Client: The target is small ribosomal subunit protein bS6 from Phycisphaerae.

Target sequence: MTETATMNTYEGMFLFPQVASSDLKAAQEHVEYLIGRGEGEIISLAKWDERRLAYEIKGNRRGLYFLTYFRSTGEGAIEIERQVNLSEHLLRAMILKADLVPEDVIAAADAREQLAQEIVERAAAEETEAVASTISSREDFDAQQAELAKAQRAQQDELDAKAAAEEKAEEAAEAAERGSTDD

Starting binder: GLSPMEYNQLSMVRFEVSTVLDHLDLTEKEKKEIHQRTMNRIMKNIDYYREFGLENIDVLELVLEVAEEYFS

In silico complex, binder last:
């Protein structure tokens, strides 16, 4: 008889189309369902904000990420991966052994309480809103504002660098024409 | 050392690298090797990437650069 199956820690990254953010509860439940197929035990789970994808996937330029750490047997992880590959709700997922991931990293990746609160807030906002635009959550709003501010600063820095590079290139070209005749 | 947040940001980068590689016509062995080289390059230059923000890494450009080197 098998005494005890070896439990490993796994990292799961699950990517949904951005439209899934209209029903975060369903998206979270799908992740939990998939992990449950391999009898995995979720240690931490967090929703990450929408990110620009490196490639468009099925026409999506942005996606909704869930990062989770879970424990399961190796056979459990194989079954979870099989179910992931069959899922019609995911754009993509990846499951990796997390043997070397420090415990504090795993703990820092747990935002299930914040996610539960976000789901409640979105439900309340939809119920009270008639026509107004929706902000997905306070945490998403704050994160989005930080990303926009960072992007604006990065864009401004890029524009400044481009302008400086163009000015430097023009000065170098003019100097090269004059300097090359000096010698 | 990486902070816990930076570690999690790199998990996102690792995923994105894999996404790019899966869109290229590569064998599983080639994908694994190029993935490892890409992540190693990020780690060797972590201070540079940290300065611009790990979320701002141009994953597509970096993977293509590493892949080109791998096949050269």
């Amino acid at each position: 008889m098998t005494e005890t199956a070896t439990m490993n820690t796994y990292e799961g990254m699950f990517l949904f189309p951005q439209v899934a953010s209209s029903d975060l509860k369903a998206a979270q439940e799908h992740v939990e369902y998939l992990i449950g197929r391999g009898e995995g035990e979720i240690i931490s789970l967090a929703k990450w904000d929408e990110r620009r994808l490196a490639y468009e996937i099925k026409g999506n330029r942005r996606g909704l990420y869930f990062l989770t750490y879970f424990r399961s047997t190796g056979e459990g992880a194989i079954e979870i991966e099989r179910q992931v590959n069959l899922s019609e709700h995911l754009l993509r997922a990846m499951i990796l052994k997390a043997d070397l991931v420090p415990e504090d990293v795993i703990a820092a990746a747990d935002a299930r309480e914040q996610l539960a609160q976000e789901i409640v807030e979105r439900a309340a906002a939809e119920e009270t809103e008639a026509v107004a635009s929706t902000i997905s959550s306070r945490e998403d709003f704050d994160a989005q504002q930080a990303e926009l501010a960072k992007a604006q600063r990065a864009q401004q820095d890029e524009l400044d660098a481009k302008a400086a590079a163009e000015e430097k290139a023009e000065e170098a070209a003019e100097a090269a024409e004059r300097g090359s005749t000096d010698d | 050392g990486l902070s816990p947040m930076e570690y999690n940001q790199l998990s996102m980068v690792r995923f994105e690298v894999s996404t790019v590689l899966d869109h290229l016509d590569l064998t599983e062995k080639e994908k694994k090797e190029i993935h490892q080289r890409t992540m190693n390059r990020i780690m060797k230059n972590i201070d540079y990437y940290r300065e611009f923000g790990l979320e701002n890494i141009d994953v597509l450009e970096l993977v293509l650069e590493v892949a080109e080197e791998y096949f050269s």

All structures and binding outcomes here come from scoring predicted complexes, not from measurement.

What does F15W do to the binder?

Consultant: It makes a far poorer predicted binder. F15 rests against the target's M13, L15, Y65, R92, A93 and M94, whereas the tryptophan version cannot be placed reliably. The larger ring may not fit this mostly nonpolar patch.

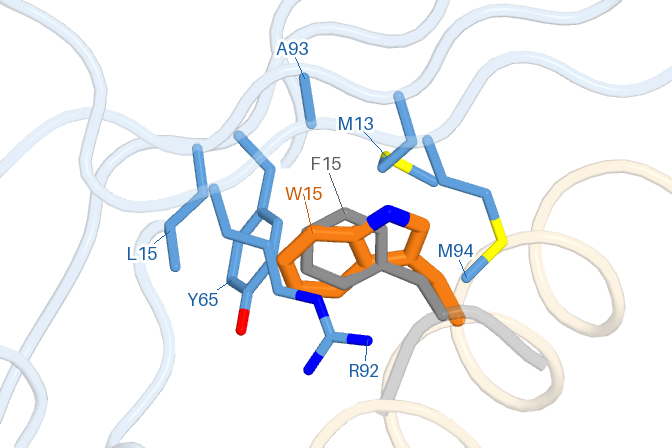
F15W beside target M13, Y65 and M94, with the old side chain gray, the new orange and target residues blue. The close-ups each come from a single predicted structure, whose polar contacts are dashed; the description keeps to bonds found in a majority of the models.

Client: And L60M, in the binder's third helix?

Consultant: The score is essentially unchanged. Either side chain touches target Y55, and small shifts elsewhere bring no net gain. The starting design remains the running best.

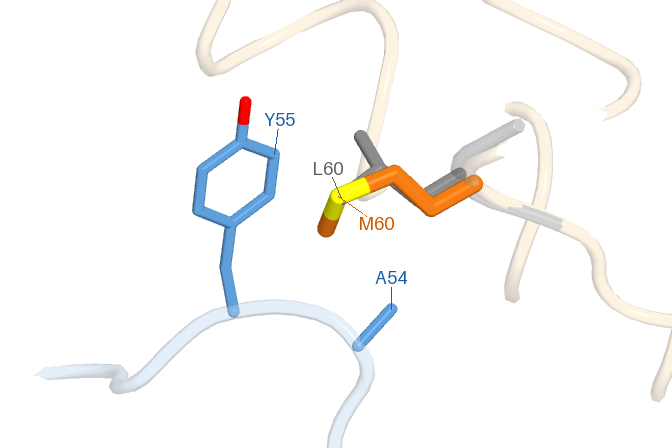
L60M with target A54 and Y55.

Client: How about N8L, in the first helix?

Consultant: The modelled interface improves, and this candidate becomes the running best. Asparagine meets target W48, L67 and A109; leucine gives up L67 but adds Y69, V105 and A108. These hydrophobic surroundings probably suit leucine better than a polar amide.

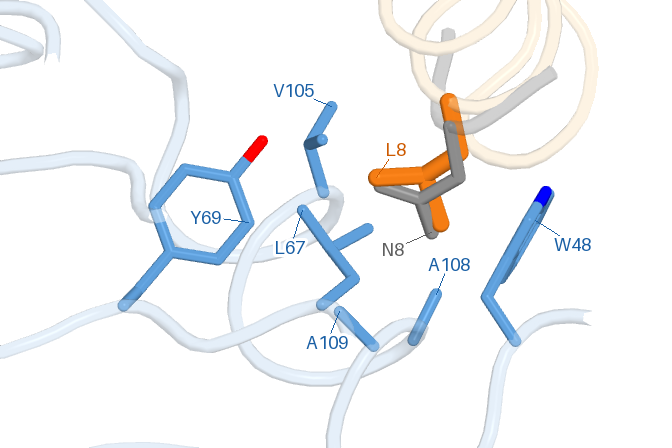
N8L among target W48, L67, Y69, V105, A108 and A109.

Client: What happens with E16Q?

Consultant: It is inferior by the score, so E16 stays. Glutamate forms a salt bridge with target R51 and touches A54, while neutral glutamine only grazes R51. The carboxylate seems useful here.

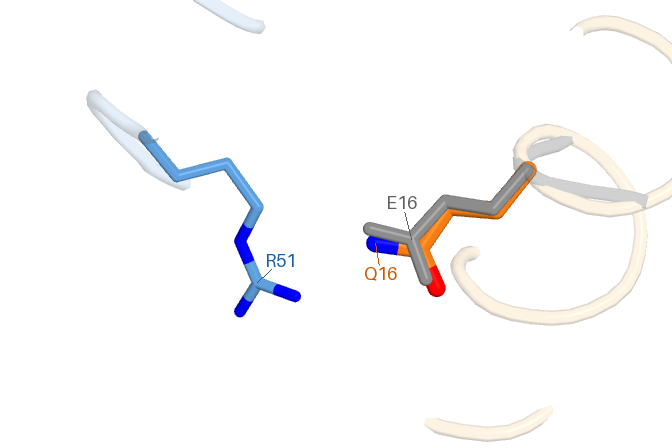
E16Q near target R51, with the old binder superimposed on the new pose.

Client: And T19D?

Consultant: That candidate is expected to be a weaker binder and is dropped. Threonine hydrogen-bonds to target R92 and also touches I57. Aspartate makes a salt bridge with R92 but loses I57, suggesting that charge does not make up for threonine's methyl group.

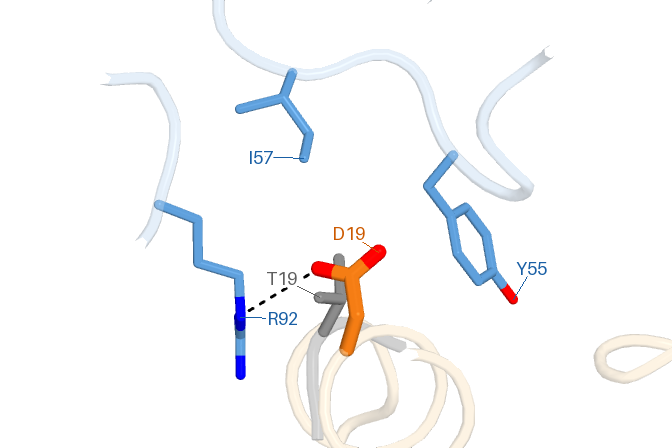
T19D with target Y55, I57 and R92.

Client: What about F15V?

Consultant: The modelled interface deteriorates sharply. Of phenylalanine's target partners, valine keeps only M13 and M94, and binder S18 loses a hydrogen bond to target R92. Valine is probably too short to span the patch.

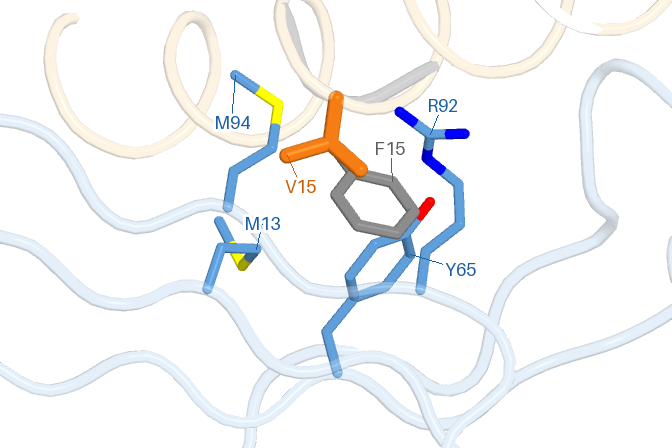
F15V with target M13, Y65, R92 and M94, the old binder overlaid on the new pose.

Client: And F15E?

Consultant: It is far inferior by the score, with no trustworthy bound arrangement to inspect. Replacing the ring with a charge against target M13 and M94 is presumably costly. F15 stays.

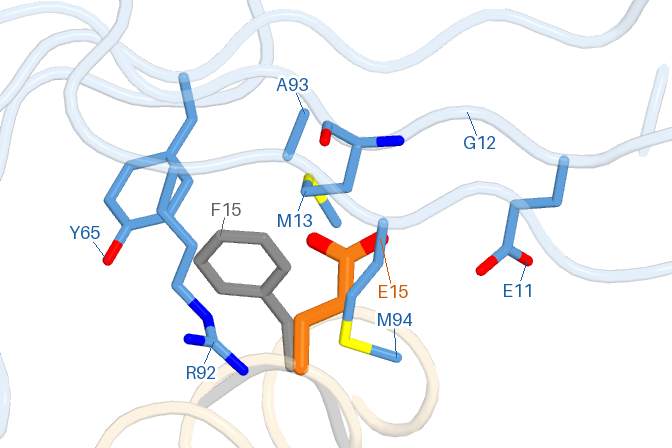
F15E near target M13, Y65, R92 and M94, with the variant laid onto the earlier design's pose.

Client: How does M12L fare?

Consultant: It is a better predicted binder, and joins N8L in the running best. Leucine keeps methionine's contacts with target M13, W48 and Y65 and adds R51. Its less flexible, branched shape may settle more snugly between the aromatic rings.

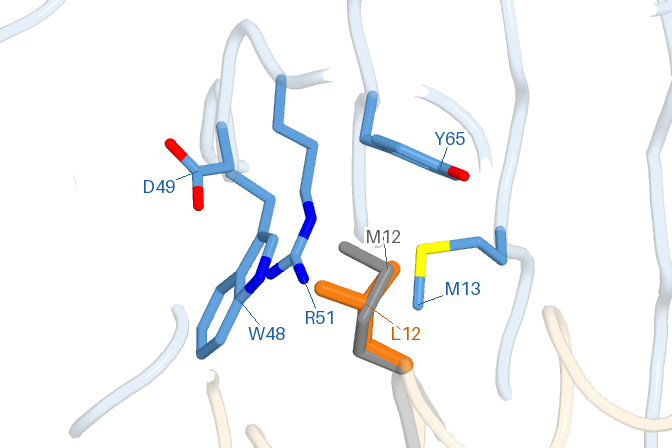
M12L among target M13, W48, R51 and Y65.

Client: What does V59I do in the third helix?

Consultant: The score holds about level, so V59 stays. Both residues touch only target A54. Meanwhile, binder E16 trades its salt bridge with target R51 for a hydrogen bond to Y65, without evident cost.

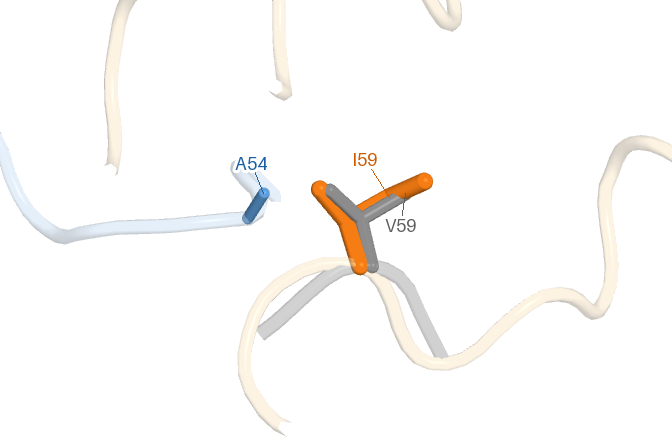
V59I beside target A54.

Client: And S18V?

Consultant: A weaker binder is expected, and serine stays. S18 touches target M94 and hydrogen-bonds to R92, including through a backbone contact. Valine retains only M94, so the missing polar links probably explain the decline.

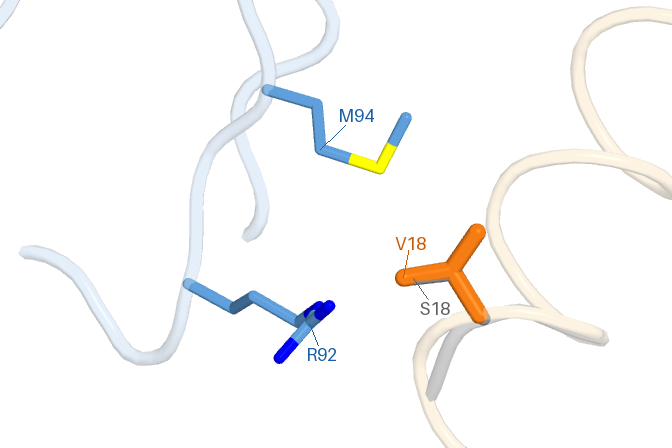
S18V with target R92 and M94, the old binder superimposed on the new pose.

Client: What comes of Q9E?

Consultant: It is superior by the score and is carried into the running best. Glutamine simply lies against target W48, whereas glutamate hydrogen-bonds to it and forms a salt bridge with R51, a plausible source of the gain. Binder E16 switches from target R51 to Y65.

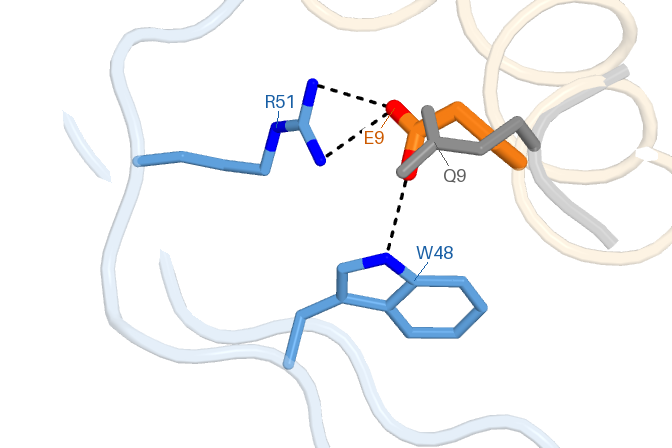
Q9E with target W48 and R51.

Client: How about F15M?

Consultant: The modelled interface deteriorates, and the substitution is discarded. Methionine reaches all of phenylalanine's partners except the target's L15. Its length may preserve much of the fit, but a flexible chain lacks the ring's broad face.

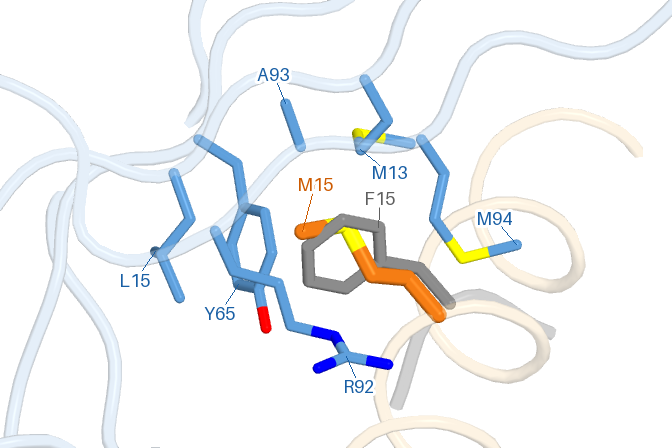
F15M among target M13, L15, Y65, R92, A93 and M94.

Client: And S11H?

Consultant: This is a much poorer predicted binder, so S11 stays. Histidine keeps serine's hydrogen bond to target E11 and also presses against that residue, while binder S18 loses target M94. Crowding is possible, but the contacts don't explain so large a drop.

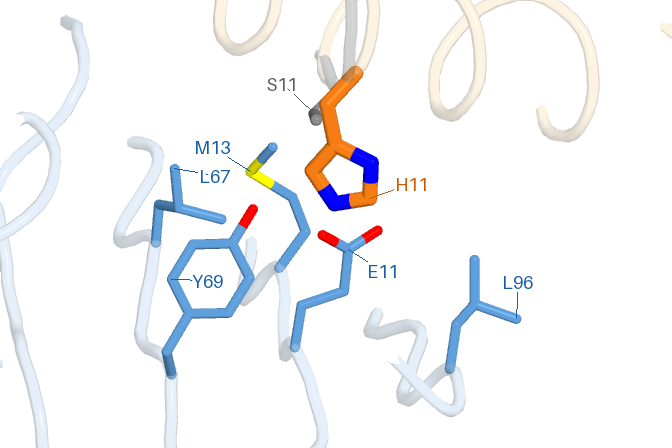
S11H with target E11, M13, L67, Y69 and L96.

Client: What about L8I?

Consultant: The two are comparable by the score, and the running best keeps leucine. Isoleucine retains target W48, A108 and A109, exchanging Y69 and V105 for L67. Hydrophobic character seems to matter more here than exact branching.

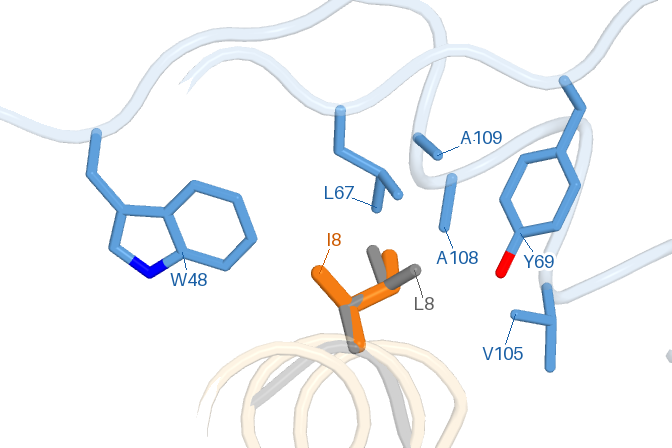
L8I among target W48, L67, Y69, V105, A108 and A109.

Client: And the reversion L8N?

Consultant: It is inferior by the score, so L8 stays. Asparagine hydrogen-bonds to target Y69 and the backbone of V105 but loses leucine's contacts with A108 and A109. Those bonds apparently cannot replace nonpolar burial.

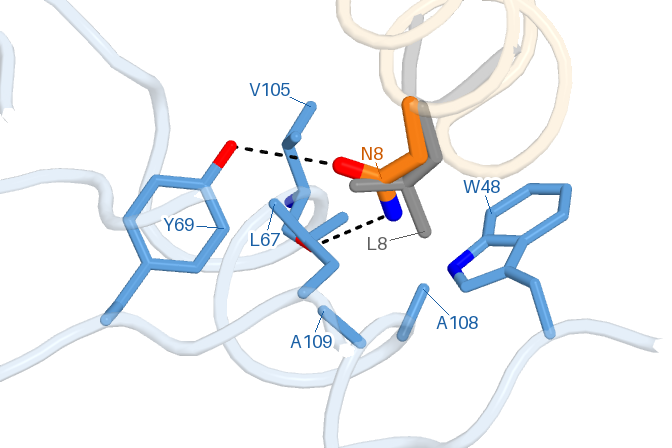
L8N among target W48, L67, Y69, V105, A108 and A109.

Client: What does E16A do?

Consultant: It is expected to be a far weaker binder and is set aside. Alanine loses the hydrogen bond to target Y65 and hardly reaches A54; binder E9 also loses its bond to target W48. Together with E16Q, this suggests that both length and charge matter.

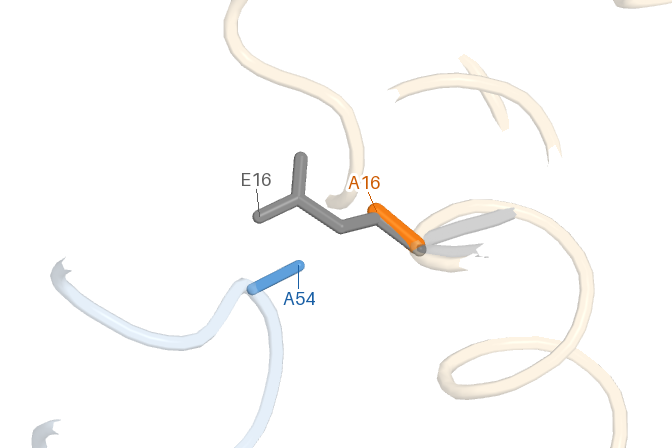
E16A beside target A54, with the old binder overlaid on the new pose.

Client: How does L12H compare?

Consultant: It is a poorer predicted binder, so L12 stays. Histidine gains hydrogen bonds to target W48 and R51 but loses M13, and binder E9 no longer bonds to W48. A polar ring may both fit less well and compete with E9.

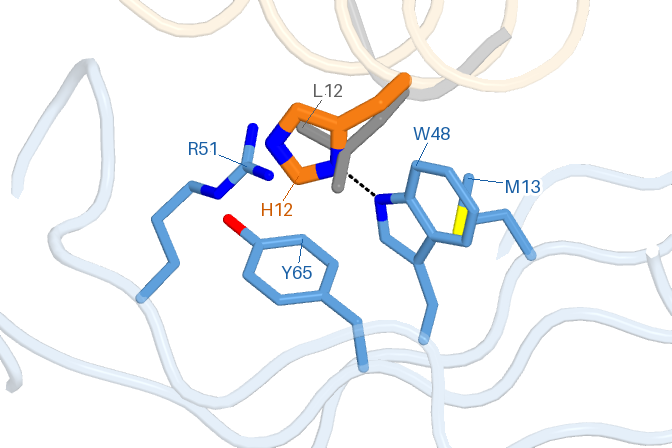
L12H among target M13, W48, R51 and Y65.

Client: And F15L?

Consultant: The modelled interface deteriorates greatly, leaving the running best unchanged. Leucine keeps target M13, Y65, R92 and M94 but misses the target's L15 and A93. Being hydrophobic seems insufficient without phenylalanine's reach and flat shape.

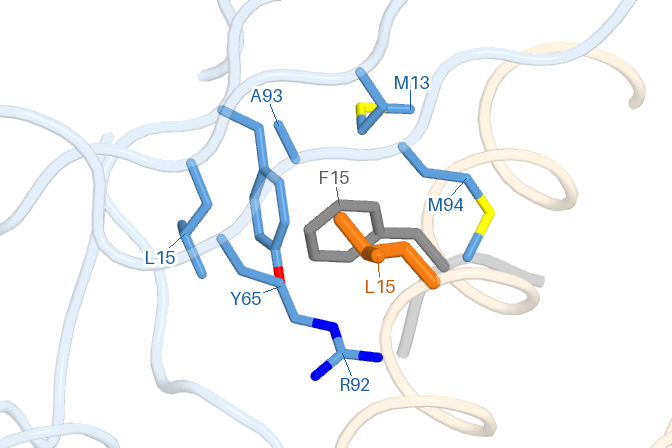
F15L among target M13, L15, Y65, R92, A93 and M94.

Client: Which design is best overall?

Consultant: The one carrying N8L+Q9E+M12L. It is a far better predicted binder than the start, with a confidently modelled interface.

Final sequence: GLSPMEYLELSLVRFEVSTVLDHLDLTEKEKKEIHQRTMNRIMKNIDYYREFGLENIDVLELVLEVAEEYFS

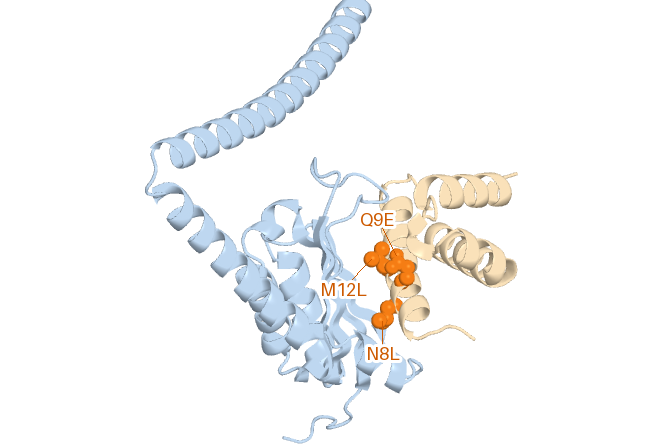
The final complex, with the target pale blue, the binder pale orange and side chains that differ from the start as orange spheres.

Client: What does this target want from a binder?

Consultant: The predictions favor a first helix with a well-fitted hydrophobic face. Binder position 15 needs phenylalanine against target M13, Y65 and M94, since every replacement tried scores lower. Position 8 suits leucine or isoleucine between target W48 and the helix bearing A108 and A109, and position 12 prefers leucine between target W48 and Y65.

Around that face, they favor glutamate at binder position 9 for target W48 and R51, and at 16 for target Y65 or R51. Small hydroxyl side chains suit the rest: binder S11 for target E11, and binder S18 and T19 for target R92. The conservative substitutions at third-helix positions 59 and 60 make little difference.

The predictions argue against polar residues at binder positions 8 and 12, histidine at 11, removing the carboxylate at 16 or the hydroxyl at 18, and aspartate at 19. In these models, a new hydrogen bond or salt bridge tends not to pay when it costs a nonpolar contact.